The starting design is an antibody Fv that sits across a mostly helical face of YlxP, an uncharacterized protein from Bacillus subtilis.

Target: MIGFAECECIIYDAGSLKEKRAVLKRILTRVQNKFNVSISEIGYQDTWQRTSFGIAAVSSSRVQTEKELQRVLAFIDSFPEIERTITRTEWF

Starting design: VH: QITLKESGPTLVKPTQTLTLTCTFSGFPLSDLKIPVSWIRQPPGKALEWLASIVYYDLEIYNPSLKSRLTVTKDTSKNQVVLTMTNMDPVDTATYYCARAYRTNLDYWGQGTLVTVSS VL: DIQMTQSPSSLSTSVGDRVTITCRASQDIYDDLAWYQQKPGKAPKLLIYDATNLQSGVASRFSGSGSGTDFTFTISSLQPEDVATYFCQQFDILEYTFGQGTKLEIK

All structures and binding changes here come from prediction, not from bench measurement. Numbering is sequential along each chain.

Light-chain Asp31 and Asp32 form salt bridges with target Arg30, and Asp92 with target Lys34. Light-chain Tyr30 lies against Arg30 and hydrogen-bonds to target Asn33, while Phe91, Ile93 and Leu94 cover the target's Phe75, Phe35 and Ala74. Heavy-chain Tyr55 rests on target Ala74, Asp77 and Ser78. This design is the first reference, and only a variant that beats the reference is carried forward.

Round 1, heavy-chain p.Val54Met, comes out behind in the prediction. The CDR-H2 valine only grazes target Ala74, and the methionine variant cannot be placed reliably, so contacts leave the loss unexplained.

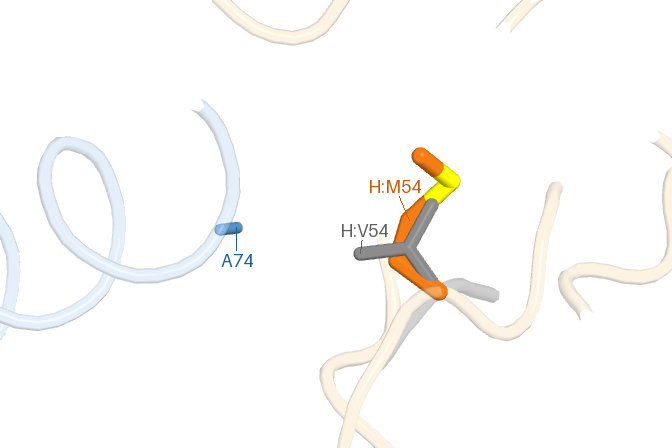
Heavy-chain p.Val54Met beside target Ala74, with the old side chain gray, the new one orange and target residues blue. Dashes in these pictures mark polar contacts in a single prediction; a bond that most other predictions lack is treated as absent in the text.

Round 2 combines heavy-chain p.Tyr55Ser/p.Thr103Lys with light-chain p.Ile93Asp and is predicted to strengthen binding. The small Ser55 keeps contact with target Ala74 and adds a hydrogen bond to Asp77. In CDR-H3, where threonine had no steady partner, Lys103 hydrogen-bonds to target Ser78, though it nears the like-charged Arg30. Asp93 trades contact with target Lys34 for a salt bridge to Arg71. Elsewhere, heavy-chain Lys33 gains a bridge to target Glu83, and light-chain Asp31 loses its own to Arg30. All three replacements enter the reference, their separate shares unknown.

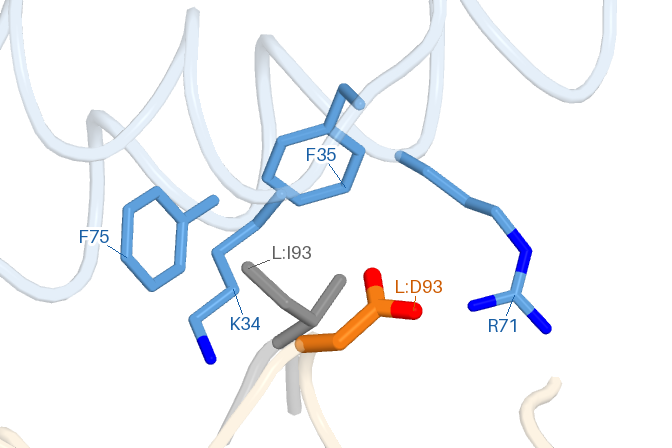
Light-chain p.Ile93Asp with target Lys34, Phe35, Arg71 and Phe75.

In round 3, heavy-chain p.Lys33Gly is predicted to weaken binding. This CDR-H1 position loses its salt bridge to target Glu83 and finds no other partner. Glycine may also loosen the loop.

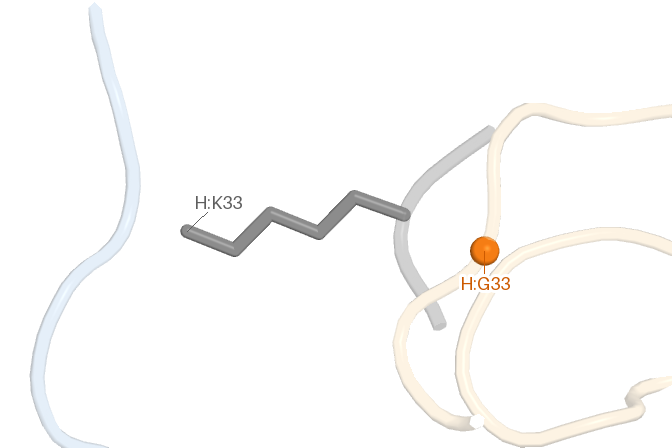
Heavy-chain p.Lys33Gly, with the old binder laid onto the new pose and no target residue close enough to draw.

Heavy-chain p.Pro28Ser, in round 4, leaves the prediction about level. Neither residue holds a target contact from this part of CDR-H1, and the reference keeps proline.

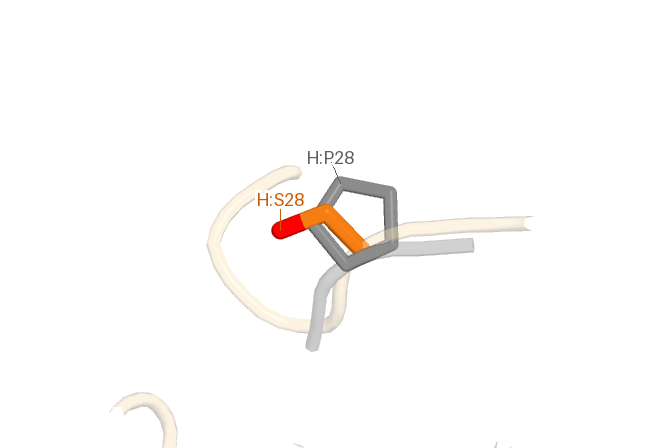
Heavy-chain p.Pro28Ser, with no target residue in drawing range.

Round 5, heavy-chain p.Lys33Trp/p.Ser55Val/p.Leu58Arg, comes out far behind in the prediction. The replacements remove the charge that meets target Glu83, the hydroxyl beside Asp77 and the leucine against Gln70 and Arg71. An arginine next to target Arg71 could be repelled, but there is no trustworthy pose to confirm it.

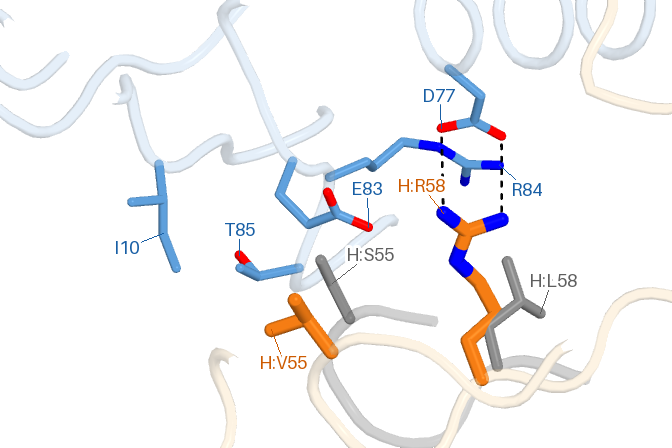
Heavy-chain p.Ser55Val/p.Leu58Arg with target Ile10, Asp77, Glu83, Arg84 and Thr85, the old binder laid onto the new pose.

Round 6 joins heavy-chain p.Val54Thr to light-chain p.Tyr30Glu/p.Asp92Glu, and predicted binding weakens sharply. The ring against target Arg30 is gone, and the acid that paired with Lys34 is longer. The modelled placement is too uncertain to show which change matters.

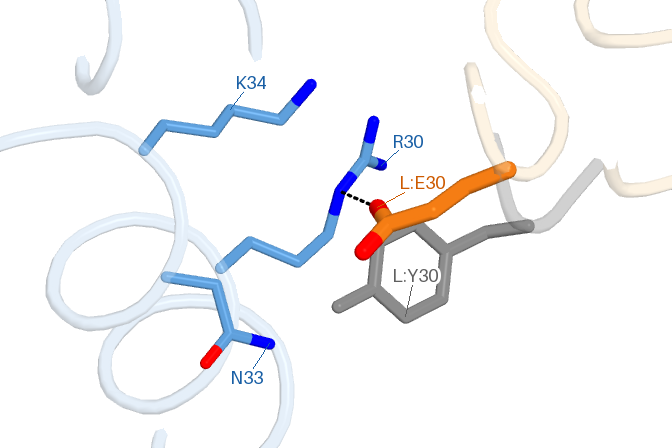
Light-chain p.Tyr30Glu with target Arg30, Asn33 and Lys34.

With heavy-chain p.Ser55Met/p.Lys103Asn and light-chain p.Asp32Trp, round 7 falls far behind in the prediction. The old residues all make polar contacts, with target Asp77, Ser78 and Arg30 respectively. Methionine and tryptophan plausibly suit the charged partners poorly, though no dependable pose emerges.

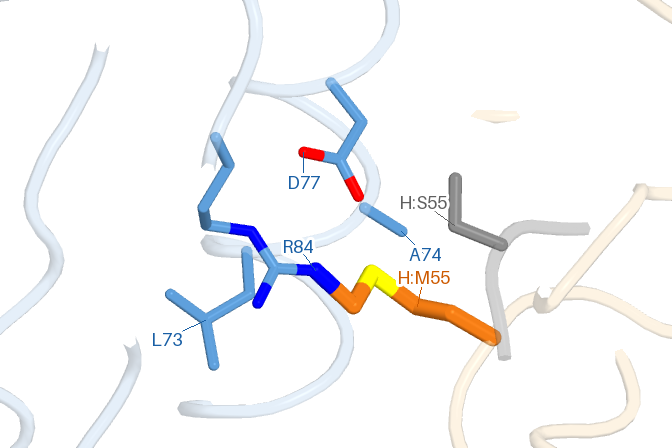
Heavy-chain p.Ser55Met with target Leu73, Ala74, Asp77 and Arg84.

Round 8, heavy-chain p.Lys33His, makes little difference to predicted binding. Histidine gives up the bridge to target Glu83 and only brushes Asp77 and Arg84. The bridge therefore seems dispensable, and glycine's cost may come from having no side chain at all. Lysine stays.

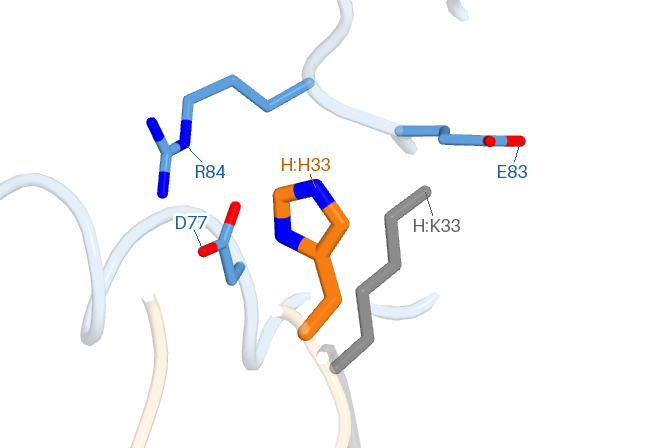
Heavy-chain p.Lys33His with target Asp77, Glu83 and Arg84.

In round 9, heavy-chain p.Tyr56Trp comes out about even in the prediction. Either ring lies against target Arg84, so the larger one appears to add nothing, and tyrosine is retained.

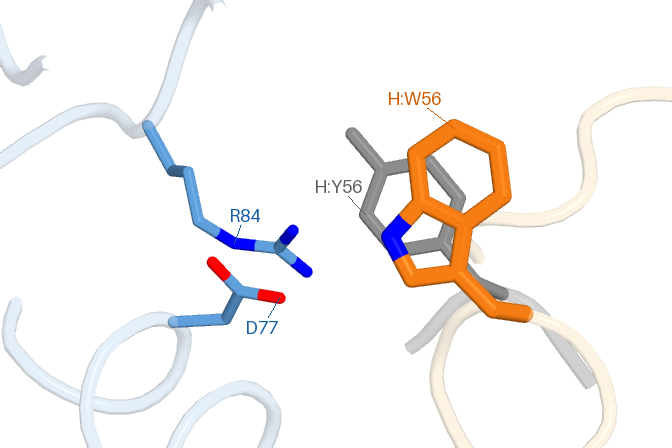
Heavy-chain p.Tyr56Trp with target Asp77 and Arg84.

Round 10 takes light-chain p.Tyr30Glu alone and is predicted to weaken binding greatly. Tyrosine offers target Arg30 a broad surface and Asn33 a hydrogen bond, whereas the glutamate variant has no reliable placement. A complementary charge apparently cannot stand in for that ring, and this replacement could by itself account for round 6.

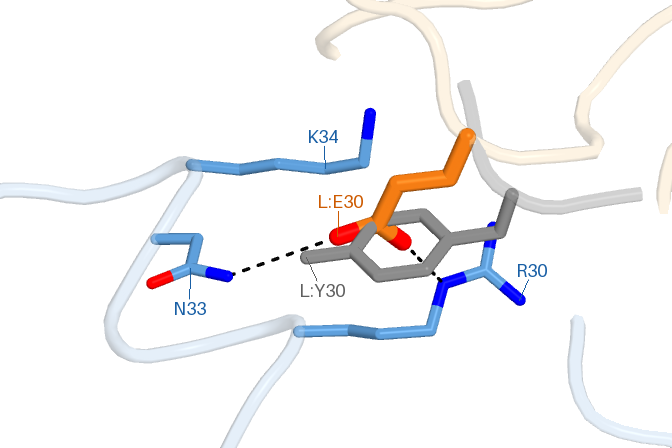
Light-chain p.Tyr30Glu beside target Arg30, Asn33 and Lys34.

Round 11, heavy-chain p.Val54Thr/p.Leu58Glu with light-chain p.Tyr30Glu, comes out behind in the prediction. The antibody sits differently: Thr54 hydrogen-bonds to target Thr29, and Glu58 leaves the leucine's site at Gln70 and Arg71 to touch Lys25 and Arg26 and pair with Arg30. Light-chain Glu30 has no steady partner. The new contacts seem not to repay the loss of the old arrangement.

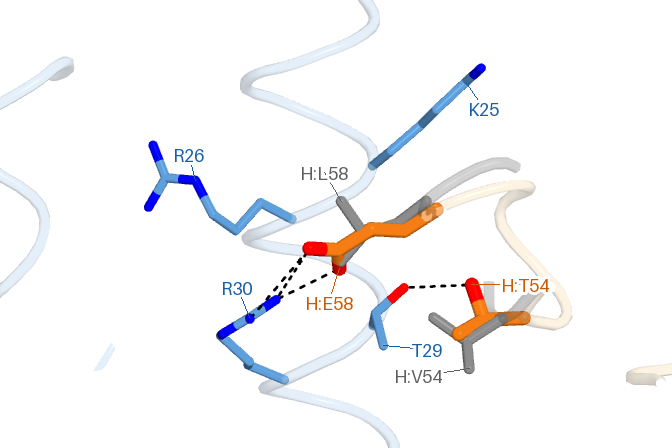
Heavy-chain p.Val54Thr/p.Leu58Glu with target Lys25, Arg26, Thr29 and Arg30, the old binder laid onto the new pose.

Light-chain p.Asp93Val puts round 12 slightly ahead in the prediction. This CDR-L3 position loses its bridge to target Arg71 but lies against both Lys34 and Phe35, as the starting isoleucine does. Light-chain Asp31 also regains target Arg30. A branched nonpolar side chain seems at least as suitable here as an acid, and Val93 joins the reference.

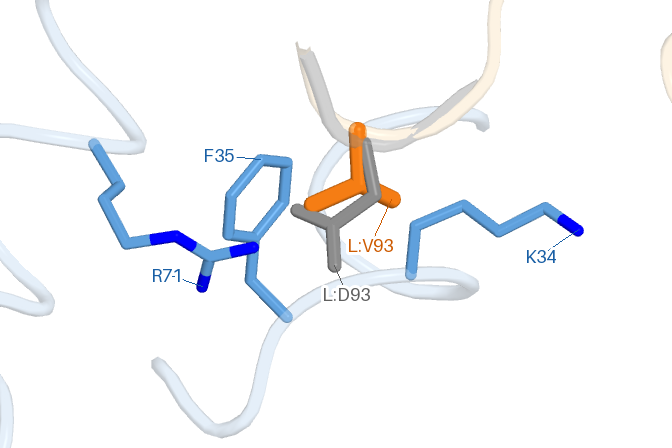
Light-chain p.Asp93Val with target Lys34, Phe35 and Arg71.

Round 13 pairs heavy-chain p.Lys103Tyr with light-chain p.Asp31Gln/p.Asp32Glu and is predicted to weaken binding. Tyr103 still touches target Ser78 and hydrogen-bonds to the Ala74 backbone. Glu32 keeps a bridge to target Arg30, but neutral Gln31 cannot, and heavy-chain Ser55 loses its hydrogen bond to target Asp77. These losses may outweigh removing the lysine's positive charge from beside Arg30.

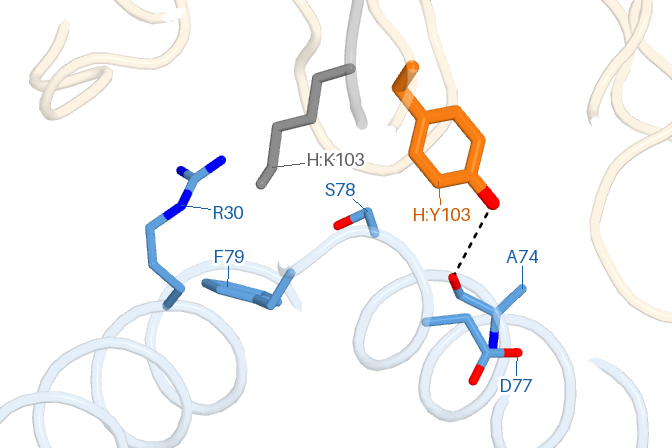
Heavy-chain p.Lys103Tyr with target Arg30, Ala74, Asp77, Ser78 and Phe79.

In round 14, light-chain p.Phe91Trp leaves predicted binding essentially unchanged. Both rings cover target Phe75 and Ser78, suggesting that either aromatic serves. Phenylalanine remains.

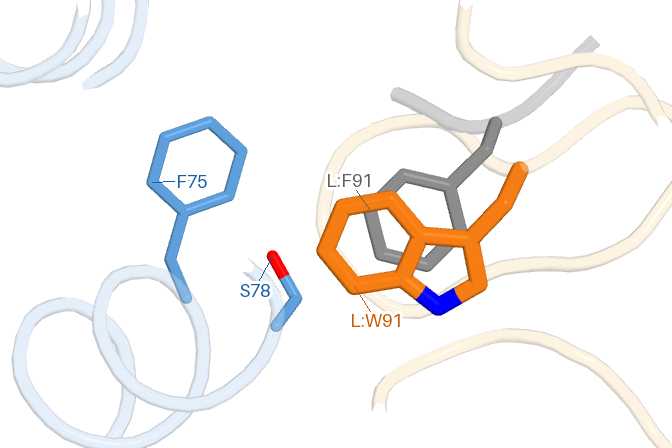
Light-chain p.Phe91Trp with target Phe75 and Ser78.

Round 15, heavy-chain p.Ser55His, comes out behind in the prediction. Histidine reaches target Gln70, Leu73 and Ala74 and hydrogen-bonds to Arg84, but the bond to Asp77 goes, as does heavy-chain Tyr56's contact with Arg84. A small hydroxyl aimed at Asp77 may be worth more than wider contact.

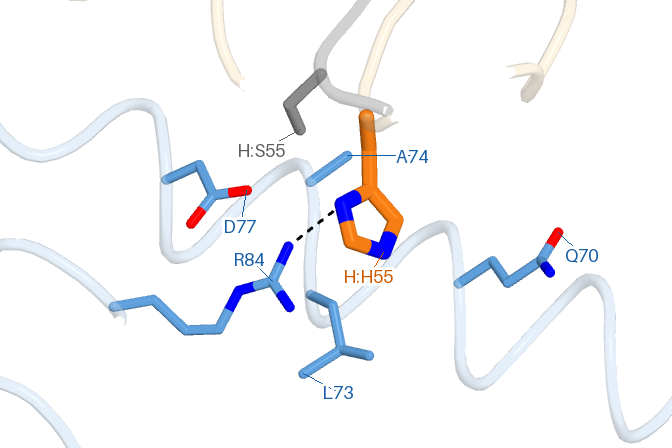
Heavy-chain p.Ser55His with target Gln70, Leu73, Ala74, Asp77 and Arg84.

Round 16, heavy-chain p.Pro35Trp, is predicted to strengthen binding greatly. Proline makes no steady contact from this CDR-H1 position, whereas tryptophan reaches target Ser78. Heavy-chain Leu32 now meets target Arg84, which Tyr56 releases, and heavy-chain Arg102 gains a hydrogen bond to the target's Phe79 backbone. The large ring probably fills empty space, and removing proline may also let the loop resettle. Trp35 enters the reference.

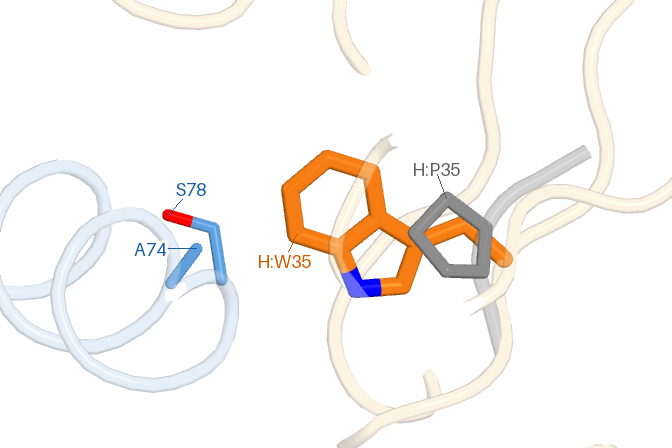
Heavy-chain p.Pro35Trp with target Ala74 and Ser78.

In round 17, heavy-chain p.Leu32Asp/p.Leu58Glu/p.Ile60Tyr comes out far behind in the prediction. Where leucine lay against target Asp77 and Arg84, the new aspartate pairs with the arginine but sits close to the like-charged Asp77. Glu58 keeps target Gln70 and loses Arg71, and Tyr60 meets Ala74 where isoleucine only skimmed Arg71. Heavy-chain Trp35 also loses target Ser78, and Ser55 its bond to Asp77. Repulsion and crowding could both contribute.

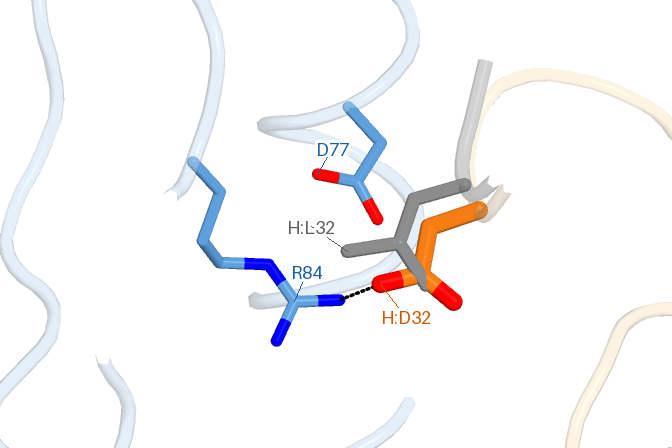
Heavy-chain p.Leu32Asp with target Asp77 and Arg84.

The best design is that of round 16, far ahead of the start in the prediction and with a confidently modelled interface. It differs from the start by heavy-chain p.Pro35Trp/p.Tyr55Ser/p.Thr103Lys and light-chain p.Ile93Val.

Final design: VH: QITLKESGPTLVKPTQTLTLTCTFSGFPLSDLKIWVSWIRQPPGKALEWLASIVSYDLEIYNPSLKSRLTVTKDTSKNQVVLTMTNMDPVDTATYYCARAYRKNLDYWGQGTLVTVSS VL: DIQMTQSPSSLSTSVGDRVTITCRASQDIYDDLAWYQQKPGKAPKLLIYDATNLQSGVASRFSGSGSGTDFTFTISSLQPEDVATYFCQQFDVLEYTFGQGTKLEIK

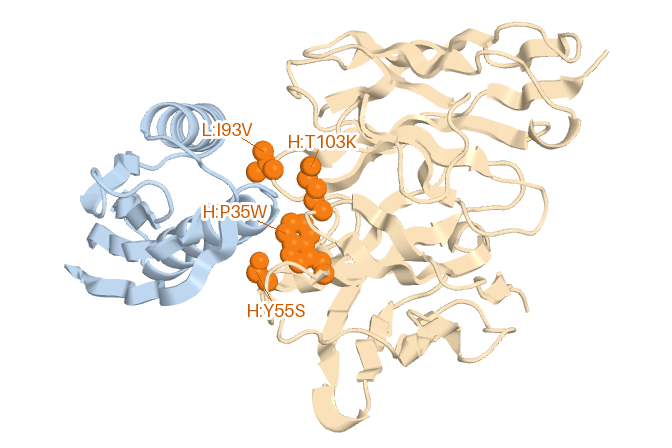
The whole final complex, with the target pale blue, the binder pale orange and side chains that differ from the start as orange spheres.

On the light chain, the predictions favor tyrosine at 30, against target Arg30 and Asn33, with acids at 31, 32 and 92 facing the target's basic Arg26, Arg30 and Lys34. Those acids are never varied alone, so their case rests mainly on contacts. The target's nonpolar Phe35, Ala74 and Phe75 suit an aromatic at light-chain 91 and aliphatic side chains at 93 and 94.

On the heavy chain, the predictions favor tryptophan at 35 against target Ser78, the clearest single gain, and a small hydrogen-bond donor at 55 for target Asp77. Leucines at 32 and 58 supply packing in the best model, while Arg102 bonds to the target backbone and Lys103 touches Ser78. The predictions argue against glutamate at light-chain 30 and, on the heavy chain, glycine at 33, methionine at 54 and histidine at 55. They also advise caution in trading a well-packed side chain for a charge merely because an opposite charge lies nearby.